Interviewer: The target is 7,8-dihydroneopterin aldolase from Bacteroidota, and the stretch used here may be one domain of it: MLTVHLEDLVFHAHHGVYSGESAVGNSFQVSLSVSYDEENIKLNDLQNVINYEELYNIVKKRMAIPMPLLEEVAESIIRKIRHEYAKIKKVSITILKLNAPIEGIHGKVGITLTKKFD
The starting binder is an antibody Fv with a heavy chain (HC) and a light chain (LC): VH: QVQLVQSGAEVKKPGSSVKVSCKASGGTFGYYDDGWVRQAPGQGLEWVGSVILVLGLINYARKFQGRVTITADKSSNIAYMELTSLRFEDTAVYYCARKDLFGSDDDDDDGGKGMNVWGQGTTVTVSS VL: QSALTQPPSASGSPGQSVTISCTGTYNENEDYGFISWYQQHAGKVPKLMIFEDKLRHSGVPDRFSGSKSGNTASLTVSGLQAEDEADYYCSSLLLDEQTTVFGGGTKLTVL

Structure prediction before any mutation:
């Protein structure tokens, strides 16, 4: 099982329904892992490896579309990745809001969504 | 199914304003990206602006910045587009159109869909 | 800020395939979101056909397909039929401005 990682990508985006939050926007940190079976793949051939740049572009374009819930953003990213790479076995995405305007919170808050495919 | 029903045709003089309404039936504003698109006679589609009410987000095409105001009233399910300082080239059919943030199709219900619901259009004629 | 460029016209005979292009003037991955395609018959409202570059909207026949290569998106209509005669528009989000843009449109004629 080979896993491709994109770690700690930072985006400015307008997700969320918290009062006053979406109009100004927030910084979000996104981490993505995509796993697939390498058993019949020549790993020294770049054409057989999932393209980091294409994964980044999928995340970038989805993060640019404002959504009420981070779960919806995560689901849409996973669906697009699955559509582009039919052979994937597992996708995990973490979306964290940086500097959340919630009383008493001094860290990052967000969600992780993980999907497995047969 | 959601239907978008627009106000009737308008004839306006140059320098005046027009306010077009769009009523959604079978759905609510605020959960969608509700946009306005115009089409001058014999011309292509031109995006004017949109609102995502639940997020408090309003965006206007650069060409219309300063002349257009898009608003919505949750209680009546009516959206409005007001265009001021009208010119002859503003003569067009003005559509309201909805982009579904939450898909309703069987296998394609993620966000980022295009404008899948359109109003019937409102003809605005600017003439002296 | 940037335009999507389409040919003003395209044509084909019944049963043939026709491809309509949509080209951005900037780097597609840095300036544009996903591509949508709309069909408009004369005197009718536009209808969404393709979204997210290649996904067909509900009820759209599979002879309509979308694709993208580099900064050019394409709509291909295979098995061309008389009712496919219409105007076709591509559309995308300008990422930096958070505004939507349409291509200039392509009039498809079925010969």
């Amino acid at each position: 099982m080979l896993t491709v990682h994109l770690e700690d990508l930072v985006f400015h985006a307008h997700h969320g329904v918290y009062s006053g939050e979406s109009a100004v926007g927030n910084s979000f940190q996104v981490s993505l892992s995509v796993s697939y079976d390498e058993e019949n793949i020549k790993l020294n051939d770049l054409q057989n490896v999932i393209n980091y740049e294409e994964l980044y572009n999928i995340v970038k374009k989805r993060m640019a579309i404002p959504m009420p819930l981070l779960e919806e953003v995560a689901e849409s990213i996973i669906r697009k990745i699955r559509h582009e790479y039919a052979k994937i076995k597992k996708v995990s995405i973490t979306i964290l809001k940086l500097n959340a305007p919630i009383e008493g919170i001094h860290g990052k808050v967000g969600i992780t969504l993980t999907k497995k495919f047969d | 199914q959601v239907q978008l029903v627009q106000s009737g045709a308008e004839v306006k003089k140059p320098g005046s304003s027009v306010k077009v309404s769009c009523k959604a039936s079978g759905g609510t504003f605020g959960y969608y990206d509700d946009g306005w698109v115009r089409q001058a006679p014999g011309q292509g589609l031109e995006w004017v602006g949109s609102v995502i009410l639940v997020l408090g987000l309003i965006n206007y095409a650069r060409k219309f910045q300063g002349r257009v105001t898009i608003t919505a009233d949750k209680s009546s399910n009516i959206a409005y587009m007001e265009l001021t300082s009208l010119r002859f080239e503003d003569t067009a059919v003005y559509y309201c159109a909805r982009k579904d943030l939450f898909g309703s199709d069987d296998d394609d219900d993620d966000g980022g869909k295009g404008m899948n619901v359109w109003g019937q259009g409102t003809t605005v004629t600017v003439s002296s | 800020q940037s335009a999507l460029t389409q040919p003003p016209s395209a044509s084909g005979s019944p049963g043939q395939s026709v491809t309509i292009s949509c080209t951005g003037t900037y780097n597609e991955n840095e300036d544009y979101g996903f591509i949508s395609w709309y069909q408009q018959h004369a005197g009718k409202v536009p209808k969404l056909m393709i979204f997210e570059d290649k996904l067909r909207h509900s009820g759209v026949p599979d002879r309509f397909s979308g694709s993208k290569s580099g900064n050019t998106a394409s709509l291909t209509v295979s098995g061309l039929q008389a009712e496919d005669e219409a105007d076709y528009y591509c559309s995308s989000l300008l990422l930096d401005e958070q505004t939507t843009v349409f291509g200039g449109g392509t009039k498809l004629t079925v010969l």
How does it sit on the target? I take it that residues are numbered straight along each chain.

Designer: They are. Every structure and every binding effect we discuss is predicted in silico, not measured. In the starting model, HC leans on target loops: Ile52, Leu55 and Leu57 of CDR-H2 meet target Pro66, and Leu55 also reaches target Val17, Ser22 and Pro68. From CDR-H3, Leu101 touches target Met67, while Phe102 meets target Pro68 and Glu72. LC covers a helical, lysine-rich side. Its Phe34 lies against target Lys61, Arg62 and Lys80, its Glu52 pairs with target Arg62, and its Lys54 pairs with target Glu84.

Interviewer: Could I trouble you to assess whether HC Y31S with LC K54S turns this into a better or a worse binder?

Designer: A better binder, by prediction, so both substitutions carry forward into the current lead. HC Tyr31, in CDR-H1, has no steady target contact, and neither does Ser31. LC Lys54, in CDR-L2, gives up its salt bridge with target Glu84 and its contact with target His83; Ser54 only grazes Lys80, His83 and Glu84. Elsewhere, HC Leu57 now reaches target Ser22. These contacts don't really explain the gain, and the pair can't be split.

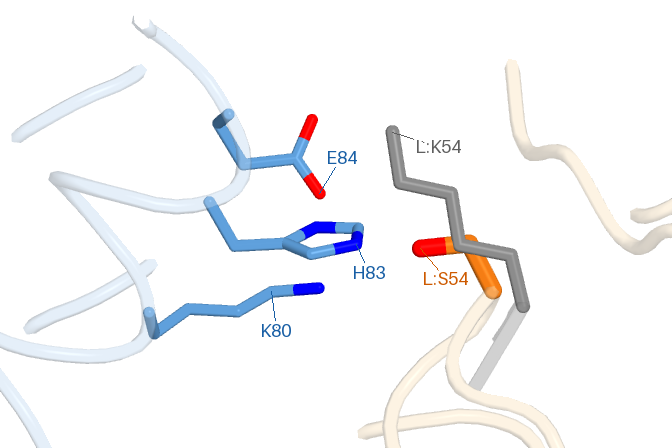
LC K54S beside target Lys80, His83 and Glu84, with the old side chain gray, the new one orange and the target blue. These views use one predicted model apiece and draw its polar contacts as dashes; the text counts only contacts that most of the models share.

Interviewer: Next, HC I52F with LC F34Y. Is this variant worth pursuing for binding?

Designer: No, it is predicted to bind far worse, and the current lead stands. In the lead, HC Ile52 rests on target Pro66, and LC Phe34, in CDR-L1, covers target Lys61, Arg62, Ile65 and Lys80. The model can't place the variant reliably, so its new contacts can't be read. One possible reason is that tyrosine brings a polar hydroxyl to a spot where phenylalanine has none, but the larger HC Phe52 could equally be at fault.

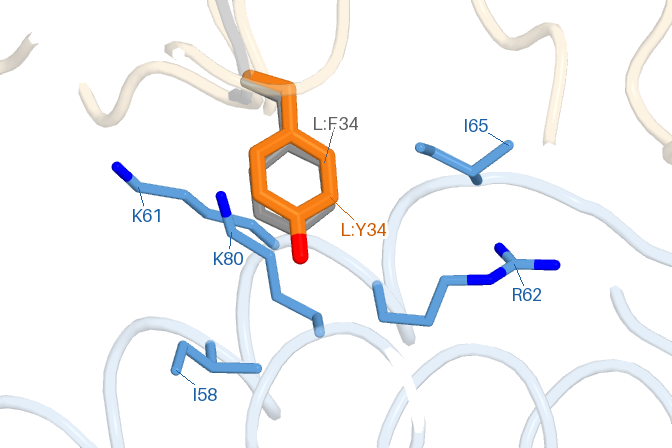
LC F34Y, laid onto the earlier design's pose, near target Ile58, Lys61, Arg62, Ile65 and Lys80.

Interviewer: Describe the change in predicted affinity resulting from HC G56F and HC L57G.

Designer: Predicted affinity falls by a large margin, so the lead is unchanged. These are neighbours in CDR-H2. Gly56 just brushes target Ala23, while Leu57 sits against target Ser22, Ala23 and Pro66. The variant has no dependable placement. Glycine has no side chain with which to replace leucine's greasy contacts, which probably hurts, though a bulky Phe56 arrives at the same time.

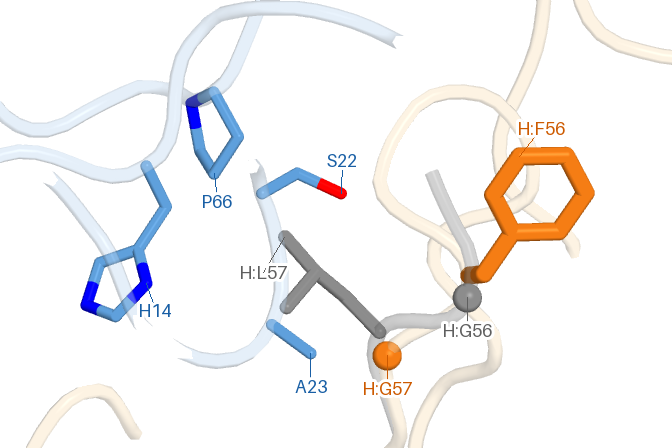
HC G56F and L57G, laid onto the earlier design's pose, near target His14, Ser22, Ala23 and Pro66.

Interviewer: Does HC L57W, together with HC D110N, reduce binding to the target?

Designer: Yes, it is predicted to reduce it greatly, and the lead stays. Leu57 loses its role against target Ser22, Ala23 and Pro66, and Asp110, in CDR-H3, gives up a salt bridge with target Arg79. Again the modelled placement is too uncertain to read. Asparagine carries no charge to pair with the arginine, which may matter; tryptophan's much greater size is an equally plausible culprit.

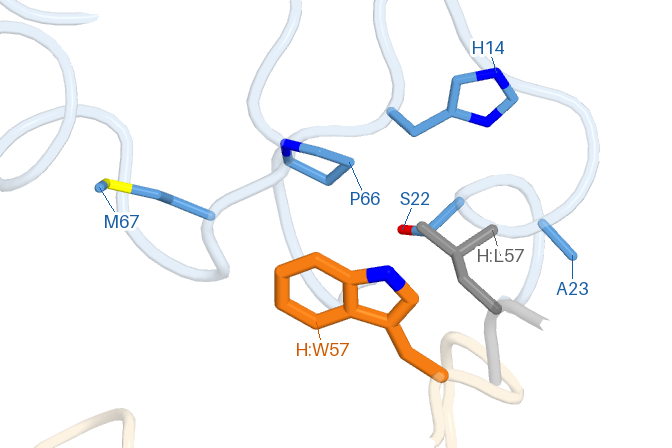
HC L57W near target His14, Ser22, Ala23, Pro66 and Met67.

Interviewer: Does the HC V54S and HC L57N variant compromise recognition of the target?

Designer: Yes, recognition is predicted to be compromised, plainly though not as severely as in the last few variants. The lead is kept. This time the contacts are legible. Val54 lightly touches target Val17 and Pro68, and Ser54 keeps only the Pro68 touch. Asn57 merely skims target Ser22 and Pro66 and loses Ala23. LC Glu52 gains a salt bridge with target Lys80, yet that doesn't rescue the variant. Swapping greasy side chains for polar ones beside prolines probably costs contact.

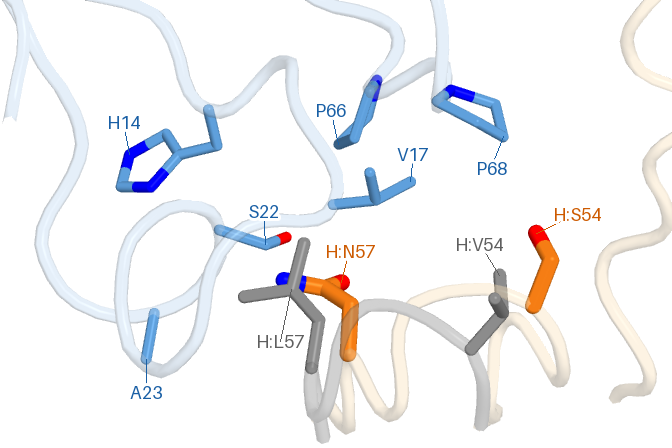
HC V54S and L57N near target His14, Val17, Ser22, Ala23, Pro66 and Pro68.

Interviewer: Could I trouble you to judge whether HC G112T with LC G33W makes a better or a worse binder?

Designer: A far worse one, by prediction, so neither substitution is kept. HC Gly112, in CDR-H3, has no steady contact, and Thr112 gains one with target Ile65. LC Gly33, in CDR-L1, grazes target Lys61; Trp33 finds nothing steady. Meanwhile HC Leu57 loses target Ser22, LC Phe34 loses target Lys80, and the backbone hydrogen bond from LC Glu52 to Lys80 disappears. HC Val54 does gain target Pro68. The added bulk may shift neighbouring residues, but which glycine matters more is unresolved.

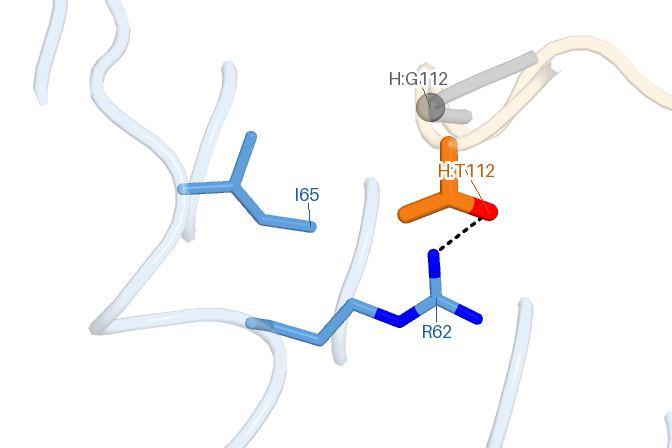
HC G112T near target Arg62 and Ile65.

Interviewer: Is the variant with HC L57V and LC F34S worth pursuing for binding?

Designer: No, the prediction is far worse binding, and the lead holds. Leu57 still has target Ser22, Ala23 and Pro66 to cover, and Phe34 has target Lys61, Arg62, Ile65 and Lys80. The variant's pose isn't trustworthy enough to show what replaces them. Both new side chains are smaller, so lost coverage is a fair inference. Valine stays greasy, while serine gives up both the ring and the greasiness, but the pairing prevents a verdict on either.

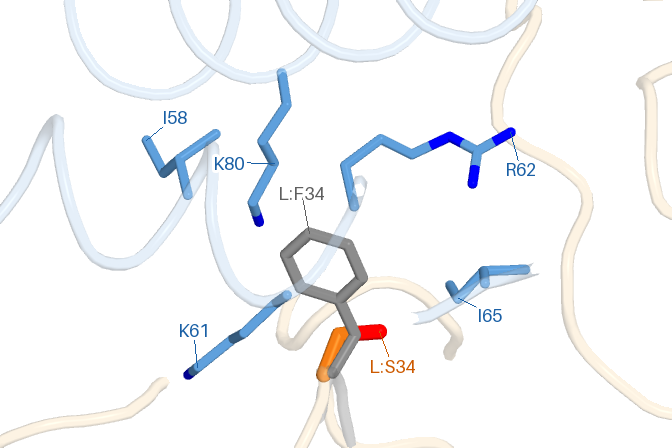
LC F34S, laid onto the earlier design's pose, near target Ile58, Lys61, Arg62, Ile65 and Lys80.

Interviewer: Describe the change in predicted affinity resulting from HC I52L and LC L93H.

Designer: Predicted affinity drops sharply, and the lead stays put. HC Ile52 rests on target Pro66, and leucine is just as greasy and much the same size, so that swap looks mild on paper. LC Leu93, in CDR-L3, only skims target Ala64, where histidine is more polar. The model gives no reliable pose, and the lead's contacts alone don't explain so large a loss.

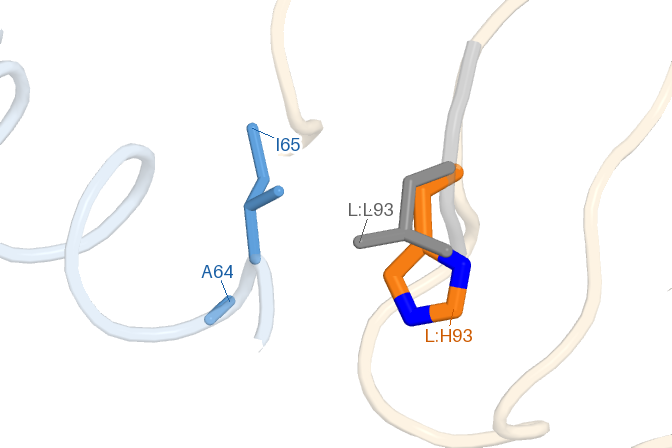
LC L93H, laid onto the earlier design's pose, near target Ala64 and Ile65.

Interviewer: Does HC L57T, paired with HC D107E, reduce binding to the target?

Designer: Yes, a plain reduction is predicted, so the lead remains. Thr57 just touches target Ser22, and the contacts Leu57 makes with target Ala23 and Pro66 are gone. In CDR-H3, Asp107 lightly meets target Arg79, whereas Glu107 has no steady contact despite keeping the negative charge. Threonine is smaller and more polar than leucine, which fits the thinner contact, though Glu107 may contribute too.

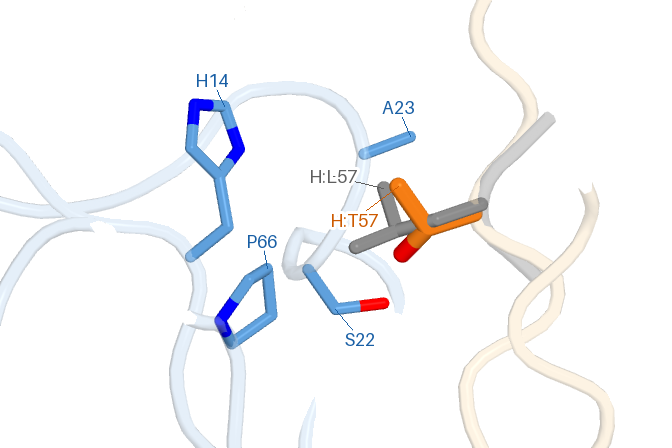
HC L57T near target His14, Ser22, Ala23 and Pro66.

Interviewer: Does HC L55F with LC Y32D compromise recognition of the target?

Designer: Yes, recognition is predicted to be badly compromised, and the lead is untouched. HC Leu55 is a central CDR-H2 contact, lying against target Val17, Pro66, Met67 and Pro68. LC Tyr32 only brushes target Lys61. No trustworthy pose emerges. An acid near a lysine should be tolerable on charge alone, so the larger ring at position 55 is a reasonable suspect, but no more than that.

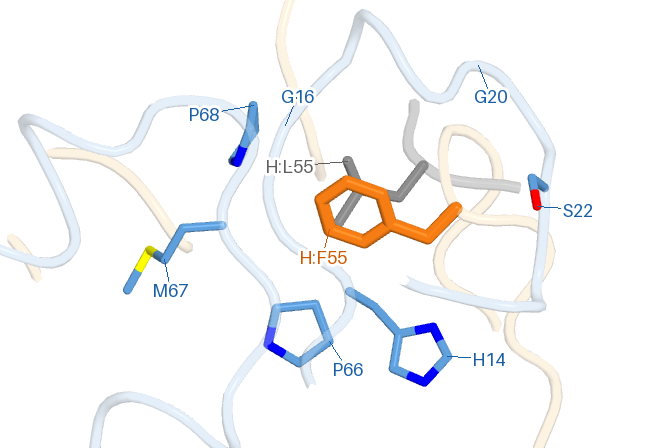
HC L55F near target His14, Gly16, Gly20, Ser22, Pro66, Met67 and Pro68.

Interviewer: Could I ask you to assess whether HC G56R and LC D31G give a better or a worse binder?

Designer: A much worse binder, according to the prediction, so the lead carries on unaltered. HC Gly56 has only a glancing contact with target Ala23. LC Asp31, in CDR-L1, forms a salt bridge with target Lys60 in the lead, and glycine can't form one. That lost charge pair may contribute, as may the long, charged Arg56. The variant's placement is too unsure to separate them.

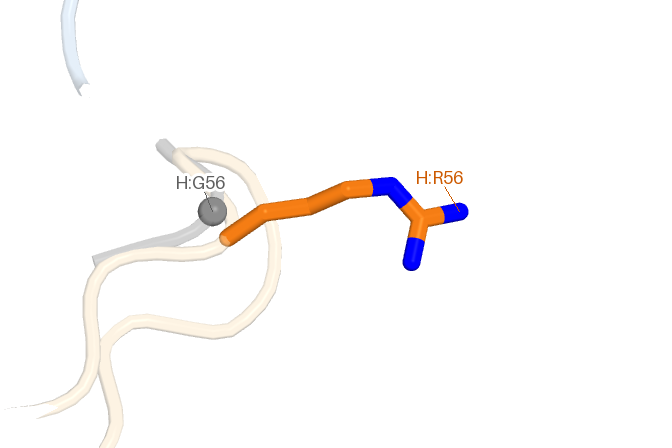
HC G56R, laid onto the earlier design's pose, with no target residue close enough to be drawn.

Interviewer: Is HC L55R with HC D110G worth pursuing for binding?

Designer: No, it is predicted to bind far worse, and the lead is retained. Leu55 covers target Val17, Pro66, Met67 and Pro68, and Asp110 pairs with target Arg79. The new pose can't be relied on. Arginine puts a charge into a largely greasy patch, which is a likely problem, but glycine also removes the acid facing Arg79, so the blame stays shared.

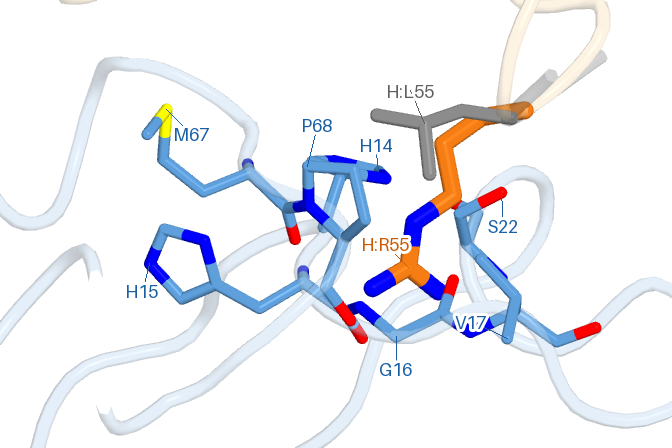
HC L55R, laid onto the earlier design's pose, near target His14, His15, Gly16, Val17, Ser22, Met67 and Pro68.

Interviewer: Describe the change in predicted affinity resulting from LC S54D and LC L95I.

Designer: Predicted affinity rises, and both substitutions join the current lead. Ser54 only grazes its surroundings; Asp54 forms a salt bridge with target Lys80 and a hydrogen bond with target His83, though it sits near the like charge of target Glu84. In CDR-L3, Leu95 lightly touches target Lys60 and Ala64, and Ile95 settles more firmly on Ala64. HC Phe102 also gains target Met67. The acid's attraction to lysine likely helps, but Ile95 may share the credit.

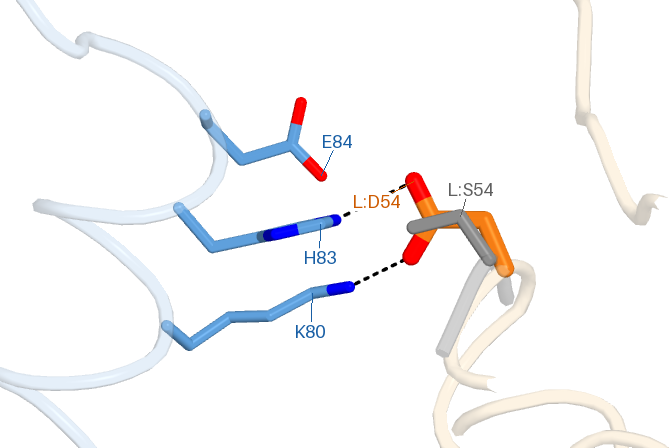
LC S54D near target Lys80, His83 and Glu84.

Interviewer: Does HC L55F, this time with LC F34P, reduce binding to the target?

Designer: Yes, a large reduction is predicted, and the lead keeps its place. Leu55 still covers target Val17, Pro66, Met67 and Pro68, while Phe34 lies on target Lys61, Arg62 and Lys80. The variant has no dependable pose. Proline lacks the aromatic ring that spans those basic residues, which may hurt; Phe55 is also present, so neither is singled out.

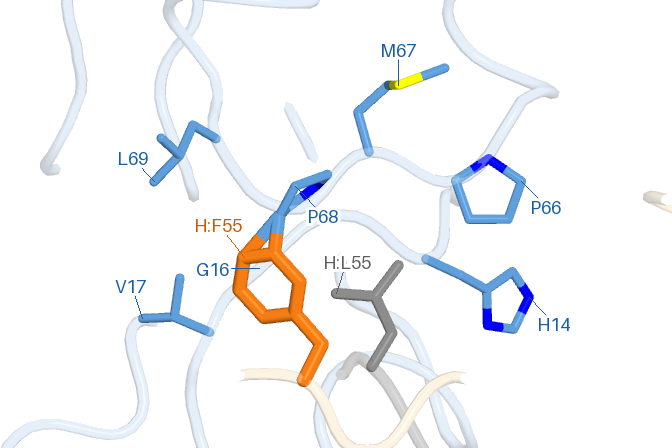
HC L55F near target His14, Gly16, Val17, Pro66, Met67, Pro68 and Leu69.

Interviewer: So which design stands as the overall best?

Designer: The current lead, carrying HC Y31S, LC K54D and LC L95I relative to the start: VH: QVQLVQSGAEVKKPGSSVKVSCKASGGTFGSYDDGWVRQAPGQGLEWVGSVILVLGLINYARKFQGRVTITADKSSNIAYMELTSLRFEDTAVYYCARKDLFGSDDDDDDGGKGMNVWGQGTTVTVSS VL: QSALTQPPSASGSPGQSVTISCTGTYNENEDYGFISWYQQHAGKVPKLMIFEDDLRHSGVPDRFSGSKSGNTASLTVSGLQAEDEADYYCSSLLIDEQTTVFGGGTKLTVL
It is predicted to bind far better than the starting design, with moderate confidence in its modelled interface. One blemish is HC Lys113, which sits near the like charge of target Arg62.

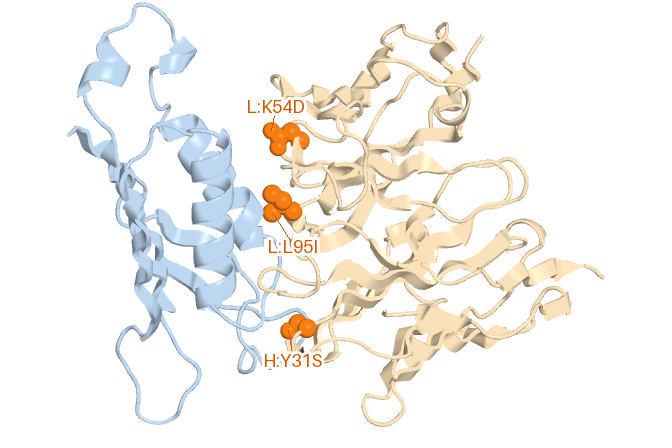
The whole final complex, with the target pale blue, the binder pale orange and the side chains that differ from the start as orange spheres.

Interviewer: What does this target want from a binder?

Designer: The predictions favor two kinds of surface. Against the target loop at Pro66, Met67 and Pro68, with Val17 and Ser22 nearby, they favor mid-sized greasy side chains from CDR-H2: Ile52, Leu55 and Leu57. Every replacement tried at these positions ranks lower, whether larger, smaller, polar or charged, though always alongside another substitution. HC Leu101 and Phe102 add greasy contact at Met67.

Against the lysines and arginine of the helices, they favor an aromatic ring at LC Phe34 and acids at LC Asp31, Glu52 and Asp54. Tyrosine, serine and proline at position 34 all come with large predicted losses, again in pairs. At position 54, serine and then aspartate each accompany a gain, so an acid looks preferable to the original lysine. A small greasy contact at Ala64 suits LC Leu93 and Ile95.

What to avoid, more tentatively: bulk at HC Gly56, where both phenylalanine and arginine accompany large losses, and bulk at HC Gly112 or LC Gly33, which were only tried together. Keeping HC Asp110 seems prudent, but its value is never isolated, and its pairing with target Arg79 isn't among the final design's contacts.